# Nanobody design against mini-ribonuclease 3

Mini-ribonuclease 3 is an RNA-cleaving enzyme, here from Bacillota. The site is mostly helical, with adjoining loops, and mixes hydrophobic and charged side chains.

Target sequence: MKDPTQLGPLVLAYIGDTVFDLYIRTELIASTDLTAHGLHMAAAKRVCASAQAEAYRRIESALTEEELAVYRRGRNGHMGTIPRNASIGDYRSATGLEAVIGWLYLKGCDERMNELMRMILS

Starting nanobody (VHH): EVQLVESGGGLVQPGGSLRLSCAASDYISSFFIVGWYRQAPGKGREFVAAITLGGGTKYADSVKGRFTISRDNSKNTVYLQMNSLRAEDTAVYYCAARRLLRGGRRYWGQGTQVTVSS

Predicted starting complex, target first:
């Protein structure tokens, strides 16, 4: 596998989307007694572009220079399709956040990834 | 190899309090969920409390309102504050932890004895 820093930002966001979703869903299962339907509804609210844009704002000041560079690459990446009901700004910010998470995941930086996700989940 | 070490057990009178600690040889913050289980003589191990990465908590009905789980990452420790202790709380208490990406693999401590008697 290529060095994660050398991967395209939308490829990083591709895997980061899945990793972020995994954190959210695991947190909901572990901290609530919701039914499968309730879990789906709760997760959807937290993984949407606007929620991810807000999550980025919560952690922005804690990002290292290198992480912020990865975020900007993801935010500024070319996109084929914008999801219905998402602002372009929120979608770009969400993609930036997902790129950071994907990058940390592929680098094996589990502790740092947990640190950022703790701030987002709390 | 990851090791979990419990401490803080002991003998206490009914109505008393104890605080259990769980420390990891790795970072406690590397786990997605950390919890406490207990096992009384002749019984199976039962869930007591858990705390998630995001700070979400769950408690067994039998301890809700009396026990509080918390995490202090700066001290690399998860705590179980046990108040209003009863004879039926007498057990060996085990710390257990899971990582997010290792699925169903659970790490266990050696246990600490809590005895509630007059």
């Amino acid at each position: 596998m290529k060095d994660p820093t050398q991967l395209g930002p939308l490829v990083l966001a591709y895997i980061g989307d899945t990793v972020f979703d995994l954190y959210i869903r695991t947190e909901l299962i572990a901290s609530t007694d919701l039914t499968a339907h309730g879990l789906h509804m709760a997760a959807a609210k937290r993984v949407c572009a606007s929620a991810q844009a807000e999550a980025y704002r919560r952690i922005e000041s804690a990002l290292t220079e290198e992480e912020l560079a990865v975020y900007r690459r993801g935010r500024n990446g070319h996109m084929g399709t914008i999801p219905r009901n998402a602002s372009i700004g929120d979608y770009r910010s969400a993609t930036g956040l997902e790129a950071v998470i994907g990058w940390l995941y592929l680098k094996g930086c589990d502790e740092r990834m947990n640190e950022l996700m703790r701030m987002i989940l709390s | 190899e990851v090791q979990l070490v419990e401490s803080g057990g002991g003998l206490v009178q009914p109505g008393g309090s104890l605080r259990l600690s769980c420390a990891a040889s790795d970072y406690i913050s590397s786990f997605f969920i950390v919890g406490w289980y207990r096992q009384a003589p002749g019984k199976g191990r039962e869930f007591v409390a858990a705390i998630t990465l995001g700070g979400g908590t769950k408690y067994a009905d039998s301890v809700k309102g009396r026990f509080t789980i918390s995490r202090d990452n700066s001290k690399n420790t998860v705590y179980l504050q046990m108040n209003s202790l009863r004879a039926e709380d007498t057990a060996v208490y085990y710390c257990a932890a899971r990582r997010l990406l290792r699925g169903g693999r659970r790490y266990w401590g050696q246990g600490t004895q809590v005895t509630v008697s007059s």

Numbering is sequential along each chain, not by an antibody scheme. All structures and binding effects here are computed rather than measured, and could be wrong. Each candidate carries swaps in the binder and is compared with the parent sequence, meaning the best design up to that point.

## CDR2 and the target loop at Asp33

Y27G/K58N is predicted to be a worse binder than the parent sequence. In CDR1, Tyr27 lies against target Glu111, which glycine hardly reaches. In CDR2, Lys58 forms a salt bridge with target Asp33, hydrogen bonds to the backbone of Ile29 and Thr32, and rests along Ala30, Ser31 and Thr32. The shorter, neutral Asn58 makes only a hydrogen bond to the Ala30 backbone. Either loss could matter, and the parent sequence stays.

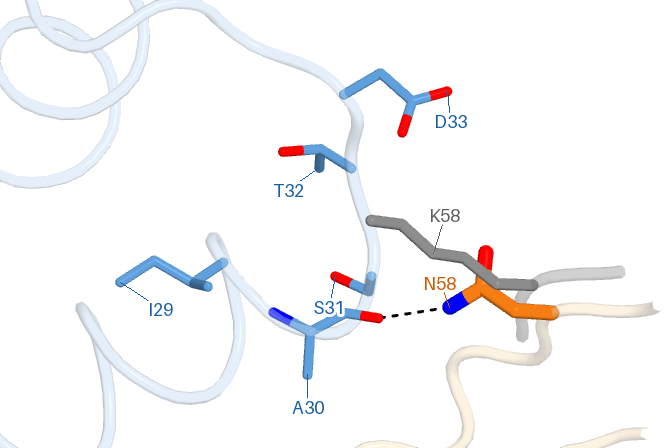
K58N beside target Ile29 to Asp33, with the old side chain gray, the new one orange and target residues blue. Here and below, any dashes link polar atoms that lie close in one sampled model; only those that persist from model to model count as bonds in the text.

Binding under K58N/R98F is predicted to improve. This time Asn58 sits against target Ser31 and hydrogen bonds to Asp33 and the Thr32 backbone, so a neutral amide appears able to replace lysine here. In CDR3, Arg98 has no lasting contact, and Phe98 only grazes target Thr26. Binder Leu101 and Arg102 gain contacts with target Asp110 and Tyr105 respectively, while binder Leu53 loses Tyr23 and Leu121. Neither swap can take sole credit, and both enter the parent sequence.

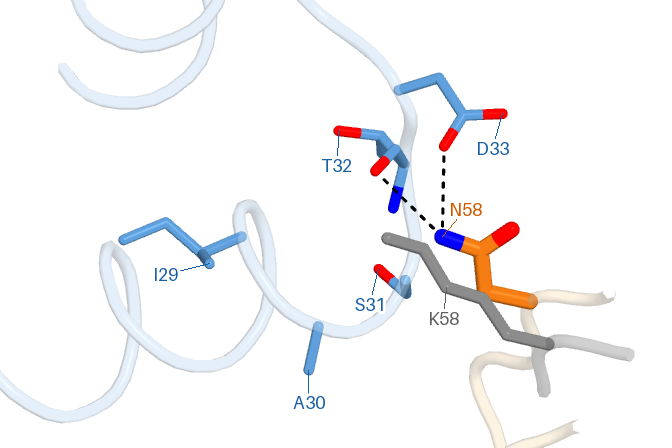
K58N with target Ile29, Ala30, Ser31, Thr32 and Asp33.

## CDR2 and its neighbours on the target helices

The G54M/L100S variant probably binds far less strongly. In the parent sequence, Gly54 of CDR2 skims target Glu27, Arg118, Leu121 and Ser122, while Leu100 of CDR3 nestles against Leu22, Tyr23 and Thr26. The variant cannot be placed reliably on the target, so its contacts are unknown. Methionine may crowd the CDR2 turn, and serine gives up most of leucine's nonpolar surface.

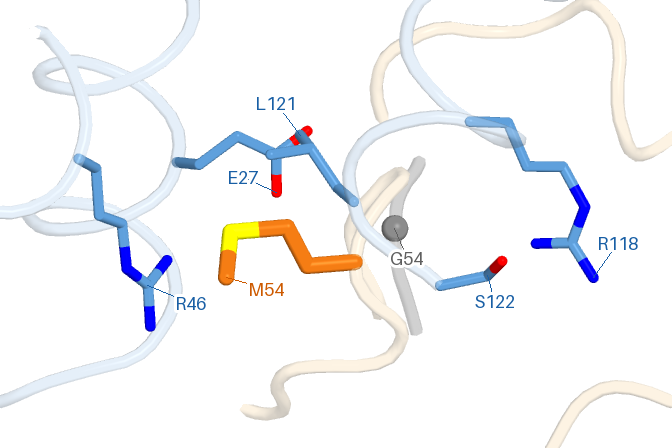
G54M with target Glu27, Arg46, Arg118, Leu121 and Ser122.

Variant S30V/L53D, modelled against the target, shows a large loss in affinity. Binder Ser30 only brushes target Asn114, whereas binder Leu53 leans on Asn114 and Arg118. No dependable complex emerges. Aspartate might seem a natural partner for arginine, but a plausible reading is that this spot favors nonpolar bulk over a partly buried charge. Valine may also contribute to the loss.

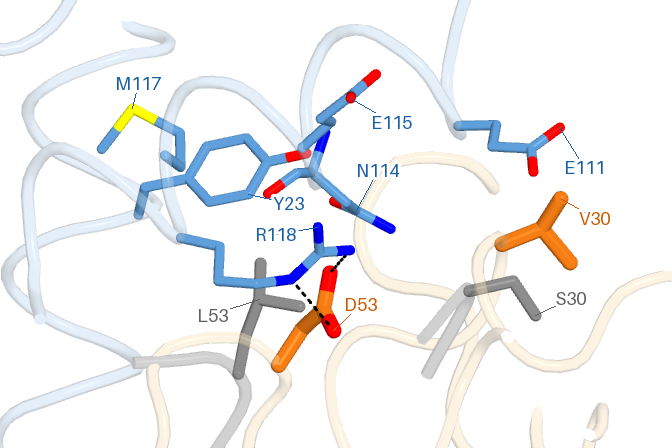
S30V/L53D with target Tyr23, Glu111, Asn114, Glu115, Met117 and Arg118.

With the parent sequence as the baseline, T52H/L101V sharply lowers predicted affinity. Binder Thr52 hydrogen bonds to target Glu27 and fits against Ala30, and binder Leu101 touches Tyr23 and Asp110. The variant's position on the target is uncertain. A histidine ring may not fit where the small hydroxyl-bearing side chain does, and valine may be too short for leucine's partners.

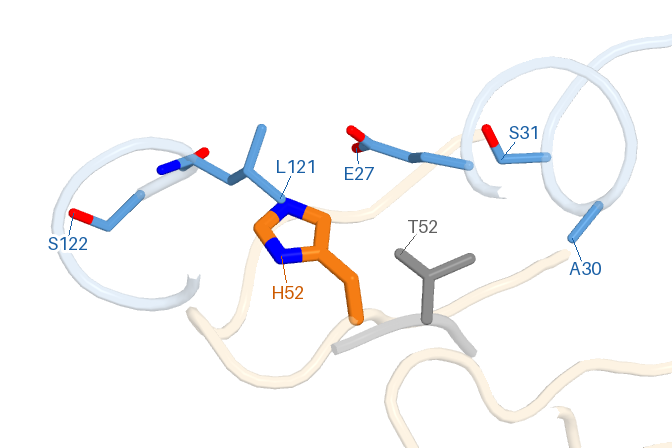
T52H with target Glu27, Ala30, Ser31, Leu121 and Ser122.

I33E/G56Y is expected to be a much worse binder than the parent sequence. Ile33 of CDR1 rests on target Ala30, and Gly56 of CDR2 passes close to Glu27 and Ser31. The variant finds no convincing binding position. Glutamate would bring a charge to a nonpolar contact near the target's acidic Glu27, while tyrosine adds a large ring to a turn that may need glycine's flexibility.

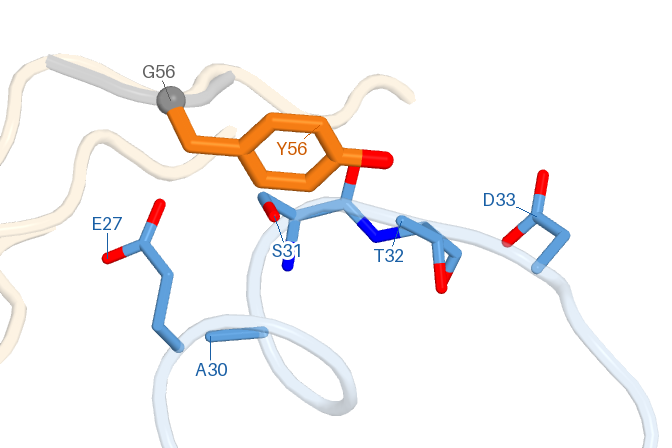
G56Y laid onto the parent sequence's pose, with target Glu27 and Ala30 to Asp33.

Binding under L53Q/L100Y is predicted to be severely impaired, with no trustworthy arrangement of the complex. Glutamine replaces the leucine lying against target Asn114 and Arg118, and tyrosine replaces the one against Leu22, Tyr23 and Thr26. Both polar replacements at binder position 53 thus accompany large losses, consistent with a need for hydrophobicity, although the bulk of Tyr100 could also explain this result.

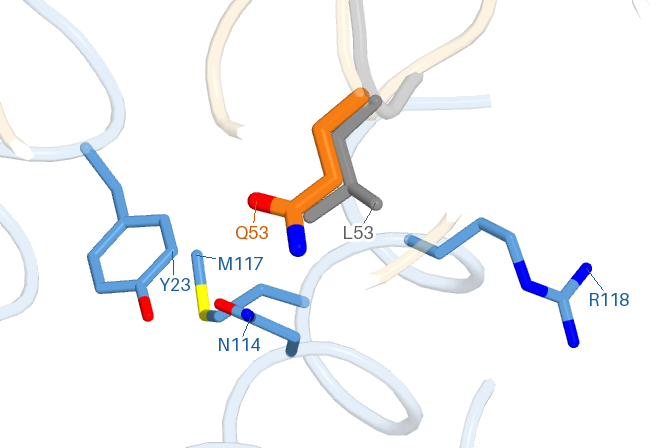
L53Q laid onto the parent sequence's pose, with target Tyr23, Asn114, Met117 and Arg118.

## Aromatic and charged contacts

The F32L/R102L variant probably binds far less strongly. Phe32 of CDR1 spans target Tyr23, Thr26, Glu27 and Leu121. Arg102 of CDR3 lies along target Tyr105, hydrogen bonds to its backbone and forms a salt bridge with Asp110. The variant yields no reliable complex, but leucine can supply neither of arginine's polar interactions, which is one likely cost.

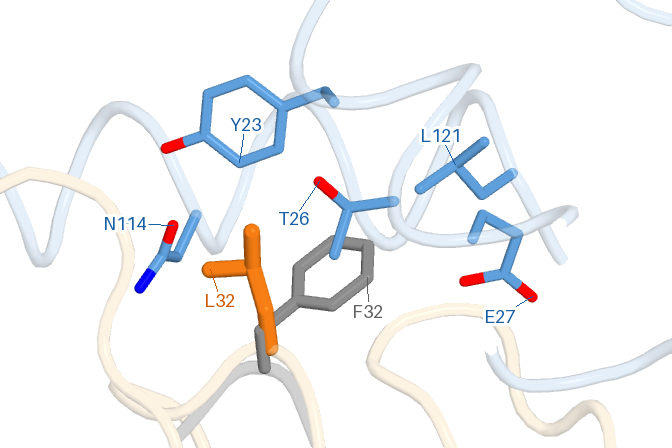
F32L with target Tyr23, Thr26, Glu27, Asn114 and Leu121.

Variant N58D/F98Y shows a large computed loss in affinity, and its placement is unresolved. Binder Asn58 hydrogen bonds to target Asp33 and the Thr32 backbone. Aspartate has nearly the same shape, but lacks the amide donor and would face Asp33 with a like charge. Repulsion is a reasonable inference, though the hydroxyl added to binder Phe98, which grazes target Thr26, is not tested separately.

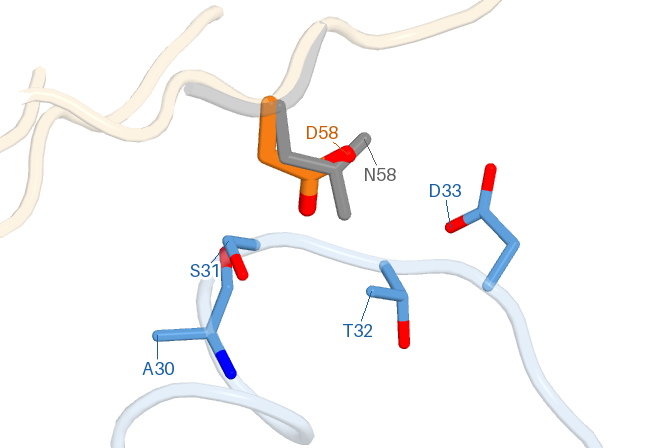
N58D laid onto the parent sequence's pose, with target Ala30, Ser31, Thr32 and Asp33.

## CDR1 and CDR3

Relative to the parent sequence, V34M/R106L raises predicted affinity. Neither position, in CDR1 and CDR3 respectively, is in sustained contact with the target before or after. Binder Ser29 regains a backbone hydrogen bond to target Asn114, and binder Thr52 slips off Ala30. These shifts do not clearly explain the gain, which may come from how the loops are supported. Both swaps are carried forward.

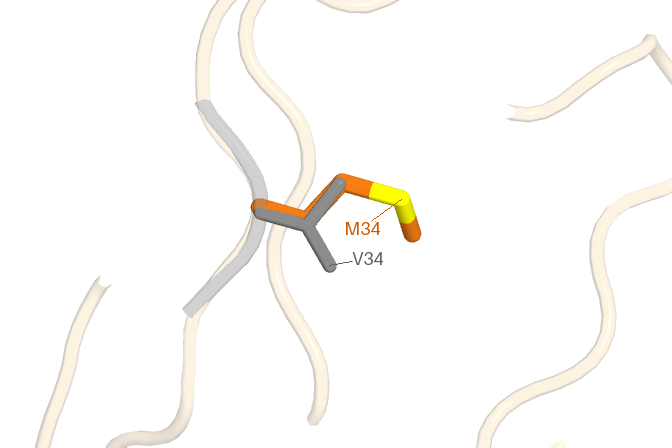
V34M, with no target residue close enough to be drawn.

F31Y/F32L is predicted to be a much worse binder than the parent sequence. Binder position 31 stays clear of the target with either ring. Binder Leu32 keeps target Tyr23 and Thr26 but loses phenylalanine's contacts with Glu27 and Leu121. Binder Thr52 returns to Ala30, apparently without compensating. Leucine may fit this spot poorly, or the added hydroxyl may disturb CDR1.

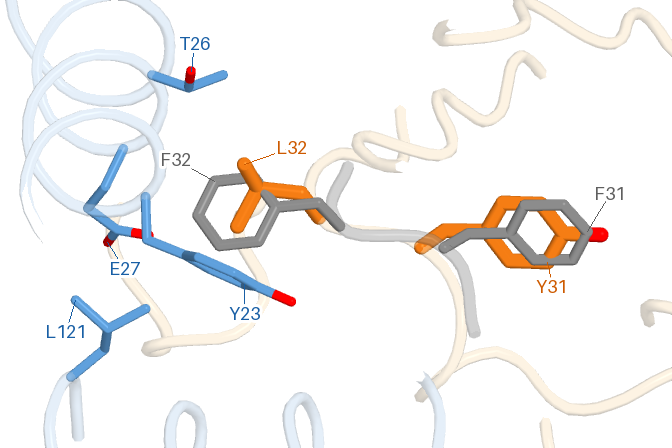
F31Y/F32L with target Tyr23, Thr26, Glu27 and Leu121.

Binding under F32L/L100I is expected to be greatly impaired. Binder Leu32 again reaches only target Tyr23 and Thr26. Isoleucine at binder position 100 retains Leu22 and Thr26 but loses Tyr23, suggesting that side-chain branching matters as well as hydrophobicity. CDR2 gains contacts, including a backbone hydrogen bond from Gly54 to target Glu27, so added contacts alone do not ensure a better prediction.

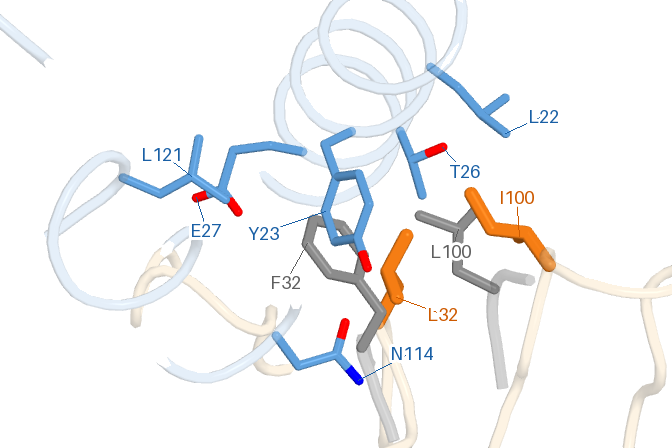
F32L/L100I with target Leu22, Tyr23, Thr26, Glu27, Asn114 and Leu121.

The F32L/G56F variant probably binds far less strongly, and does not settle into a credible complex. It removes the binder's ring from target Tyr23, Thr26, Glu27 and Leu121 and adds one where Gly56 skims Glu27 and Ser31. As with tyrosine at position 56, crowding is possible, but F32L also accompanies large losses without that swap.

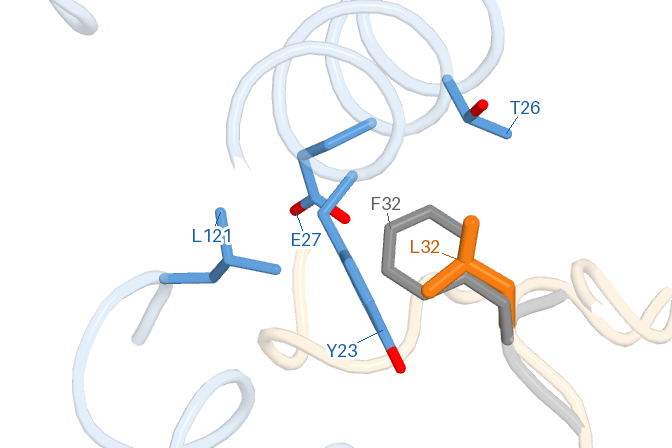
F32L with target Tyr23, Thr26, Glu27 and Leu121.

Variant Y27G/F32A, modelled against the target, shows a gain in affinity. Binder Tyr27 no longer has a lasting contact in this parent sequence, nor does its replacement. Ala32 gives up the ring's contacts and only brushes target Thr26. Meanwhile binder Ile33 reaches Thr26, binder Thr52 regains Ala30, and the backbone hydrogen bond to target Asn114 passes from binder Ser29 to Ser30.

The ring is therefore dispensable in this setting. Alanine may allow CDR1 to reseat in a way that leucine does not, perhaps helped by a flexible Gly27, but their effects cannot be separated. Both swaps join the parent sequence.

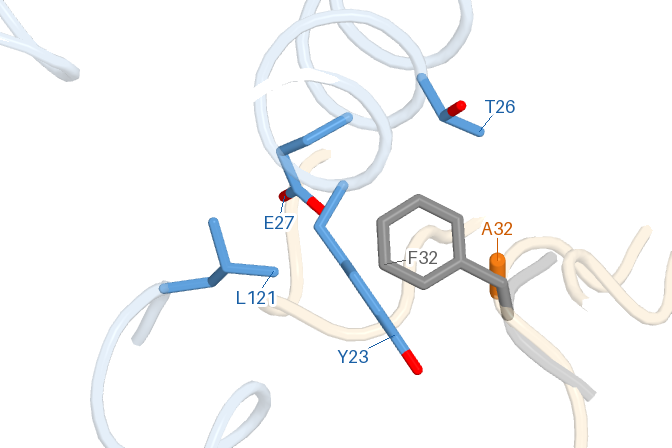
F32A with target Tyr23, Thr26, Glu27 and Leu121.

## The two ends of the site

With the parent sequence as the baseline, L100Y/R102I steeply lowers predicted affinity. No reliable placement is found. Tyrosine may be too large for the place binder Leu100 fills against target Leu22, Tyr23 and Thr26. Isoleucine, like leucine before it, cannot reproduce binder Arg102's salt bridge to Asp110 or its hydrogen bond to the Tyr105 backbone.

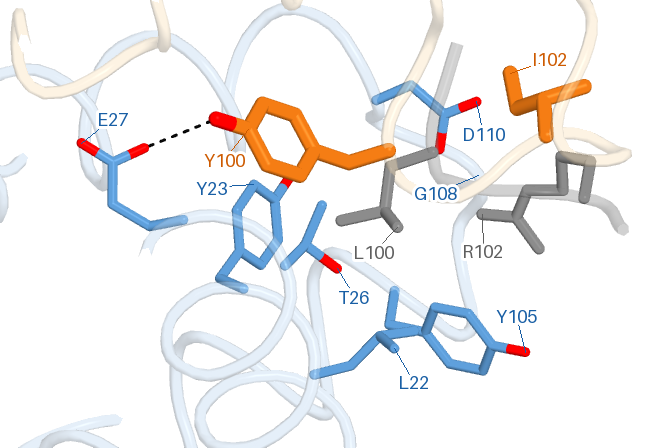
L100Y/R102I with target Leu22, Tyr23, Thr26, Glu27, Tyr105, Gly108 and Asp110.

D26G/N58G is predicted to be a worse binder than the parent sequence. Binder Asp26 only grazes target Glu111, and glycine loses that touch. Gly58 merely brushes target Ala30, giving up asparagine's contact with Ser31 and its hydrogen bonds to Thr32 and Asp33. That seems the likelier cost, and a new hydrogen bond from binder Ser29 to Glu111 does not appear to offset it. Neither swap is kept.

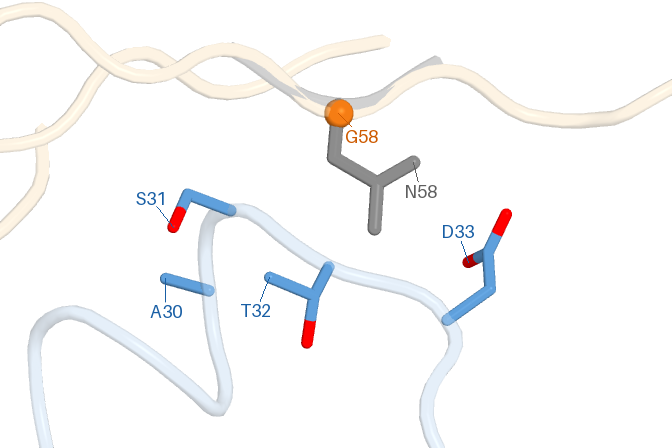
N58G with target Ala30, Ser31, Thr32 and Asp33.

## The resulting interface

The best design overall carries Y27G/F32A/V34M/K58N/R98F/R106L. It is predicted to bind far better than the starting nanobody, and its interface is modelled with confidence.

Its sequence: EVQLVESGGGLVQPGGSLRLSCAASDGISSFAIMGWYRQAPGKGREFVAAITLGGGTNYADSVKGRFTISRDNSKNTVYLQMNSLRAEDTAVYYCAAFRLLRGGRLYWGQGTQVTVSS

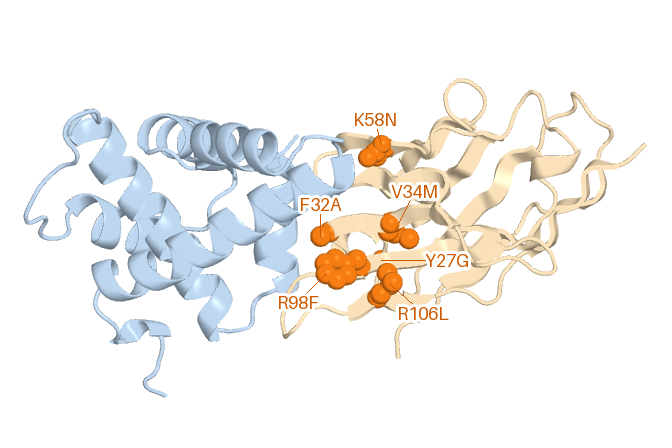
The whole final complex, with the target pale blue, the binder pale orange and side chains that differ from the start as orange spheres.

## What this target wants from a binder

The predictions favor leucines on either side of target Tyr23: binder Leu100 also meets Leu22 and Thr26, and binder Leu53 meets Met117, Arg118 and Leu121. Binder Leu101 extends this nonpolar surface to target Tyr105, and binder Ile33 covers Thr26 and Ala30.

Around these, the predictions favor hydrogen-bond donors and positive charges facing the target's acids. Binder Thr52 and the Gly54 backbone serve Glu27, Asn58 and framework Lys64 serve Asp33, and Arg102 serves Asp110 and the Tyr105 backbone. In CDR1, the Ser30 backbone holds target Asn114, and position 32 can be as small as alanine when paired with Gly27.

Since every swap is tested with a partner, the cautions are inferences. In the binder, the predictions disfavor polar residues at 53, charge at 33, bulky ones at 52, 54 and 56, aspartate or glycine at 58, and leucine at 32. They also argue against serine, isoleucine or tyrosine at 100, valine at 101, and a hydrophobic replacement for Arg102.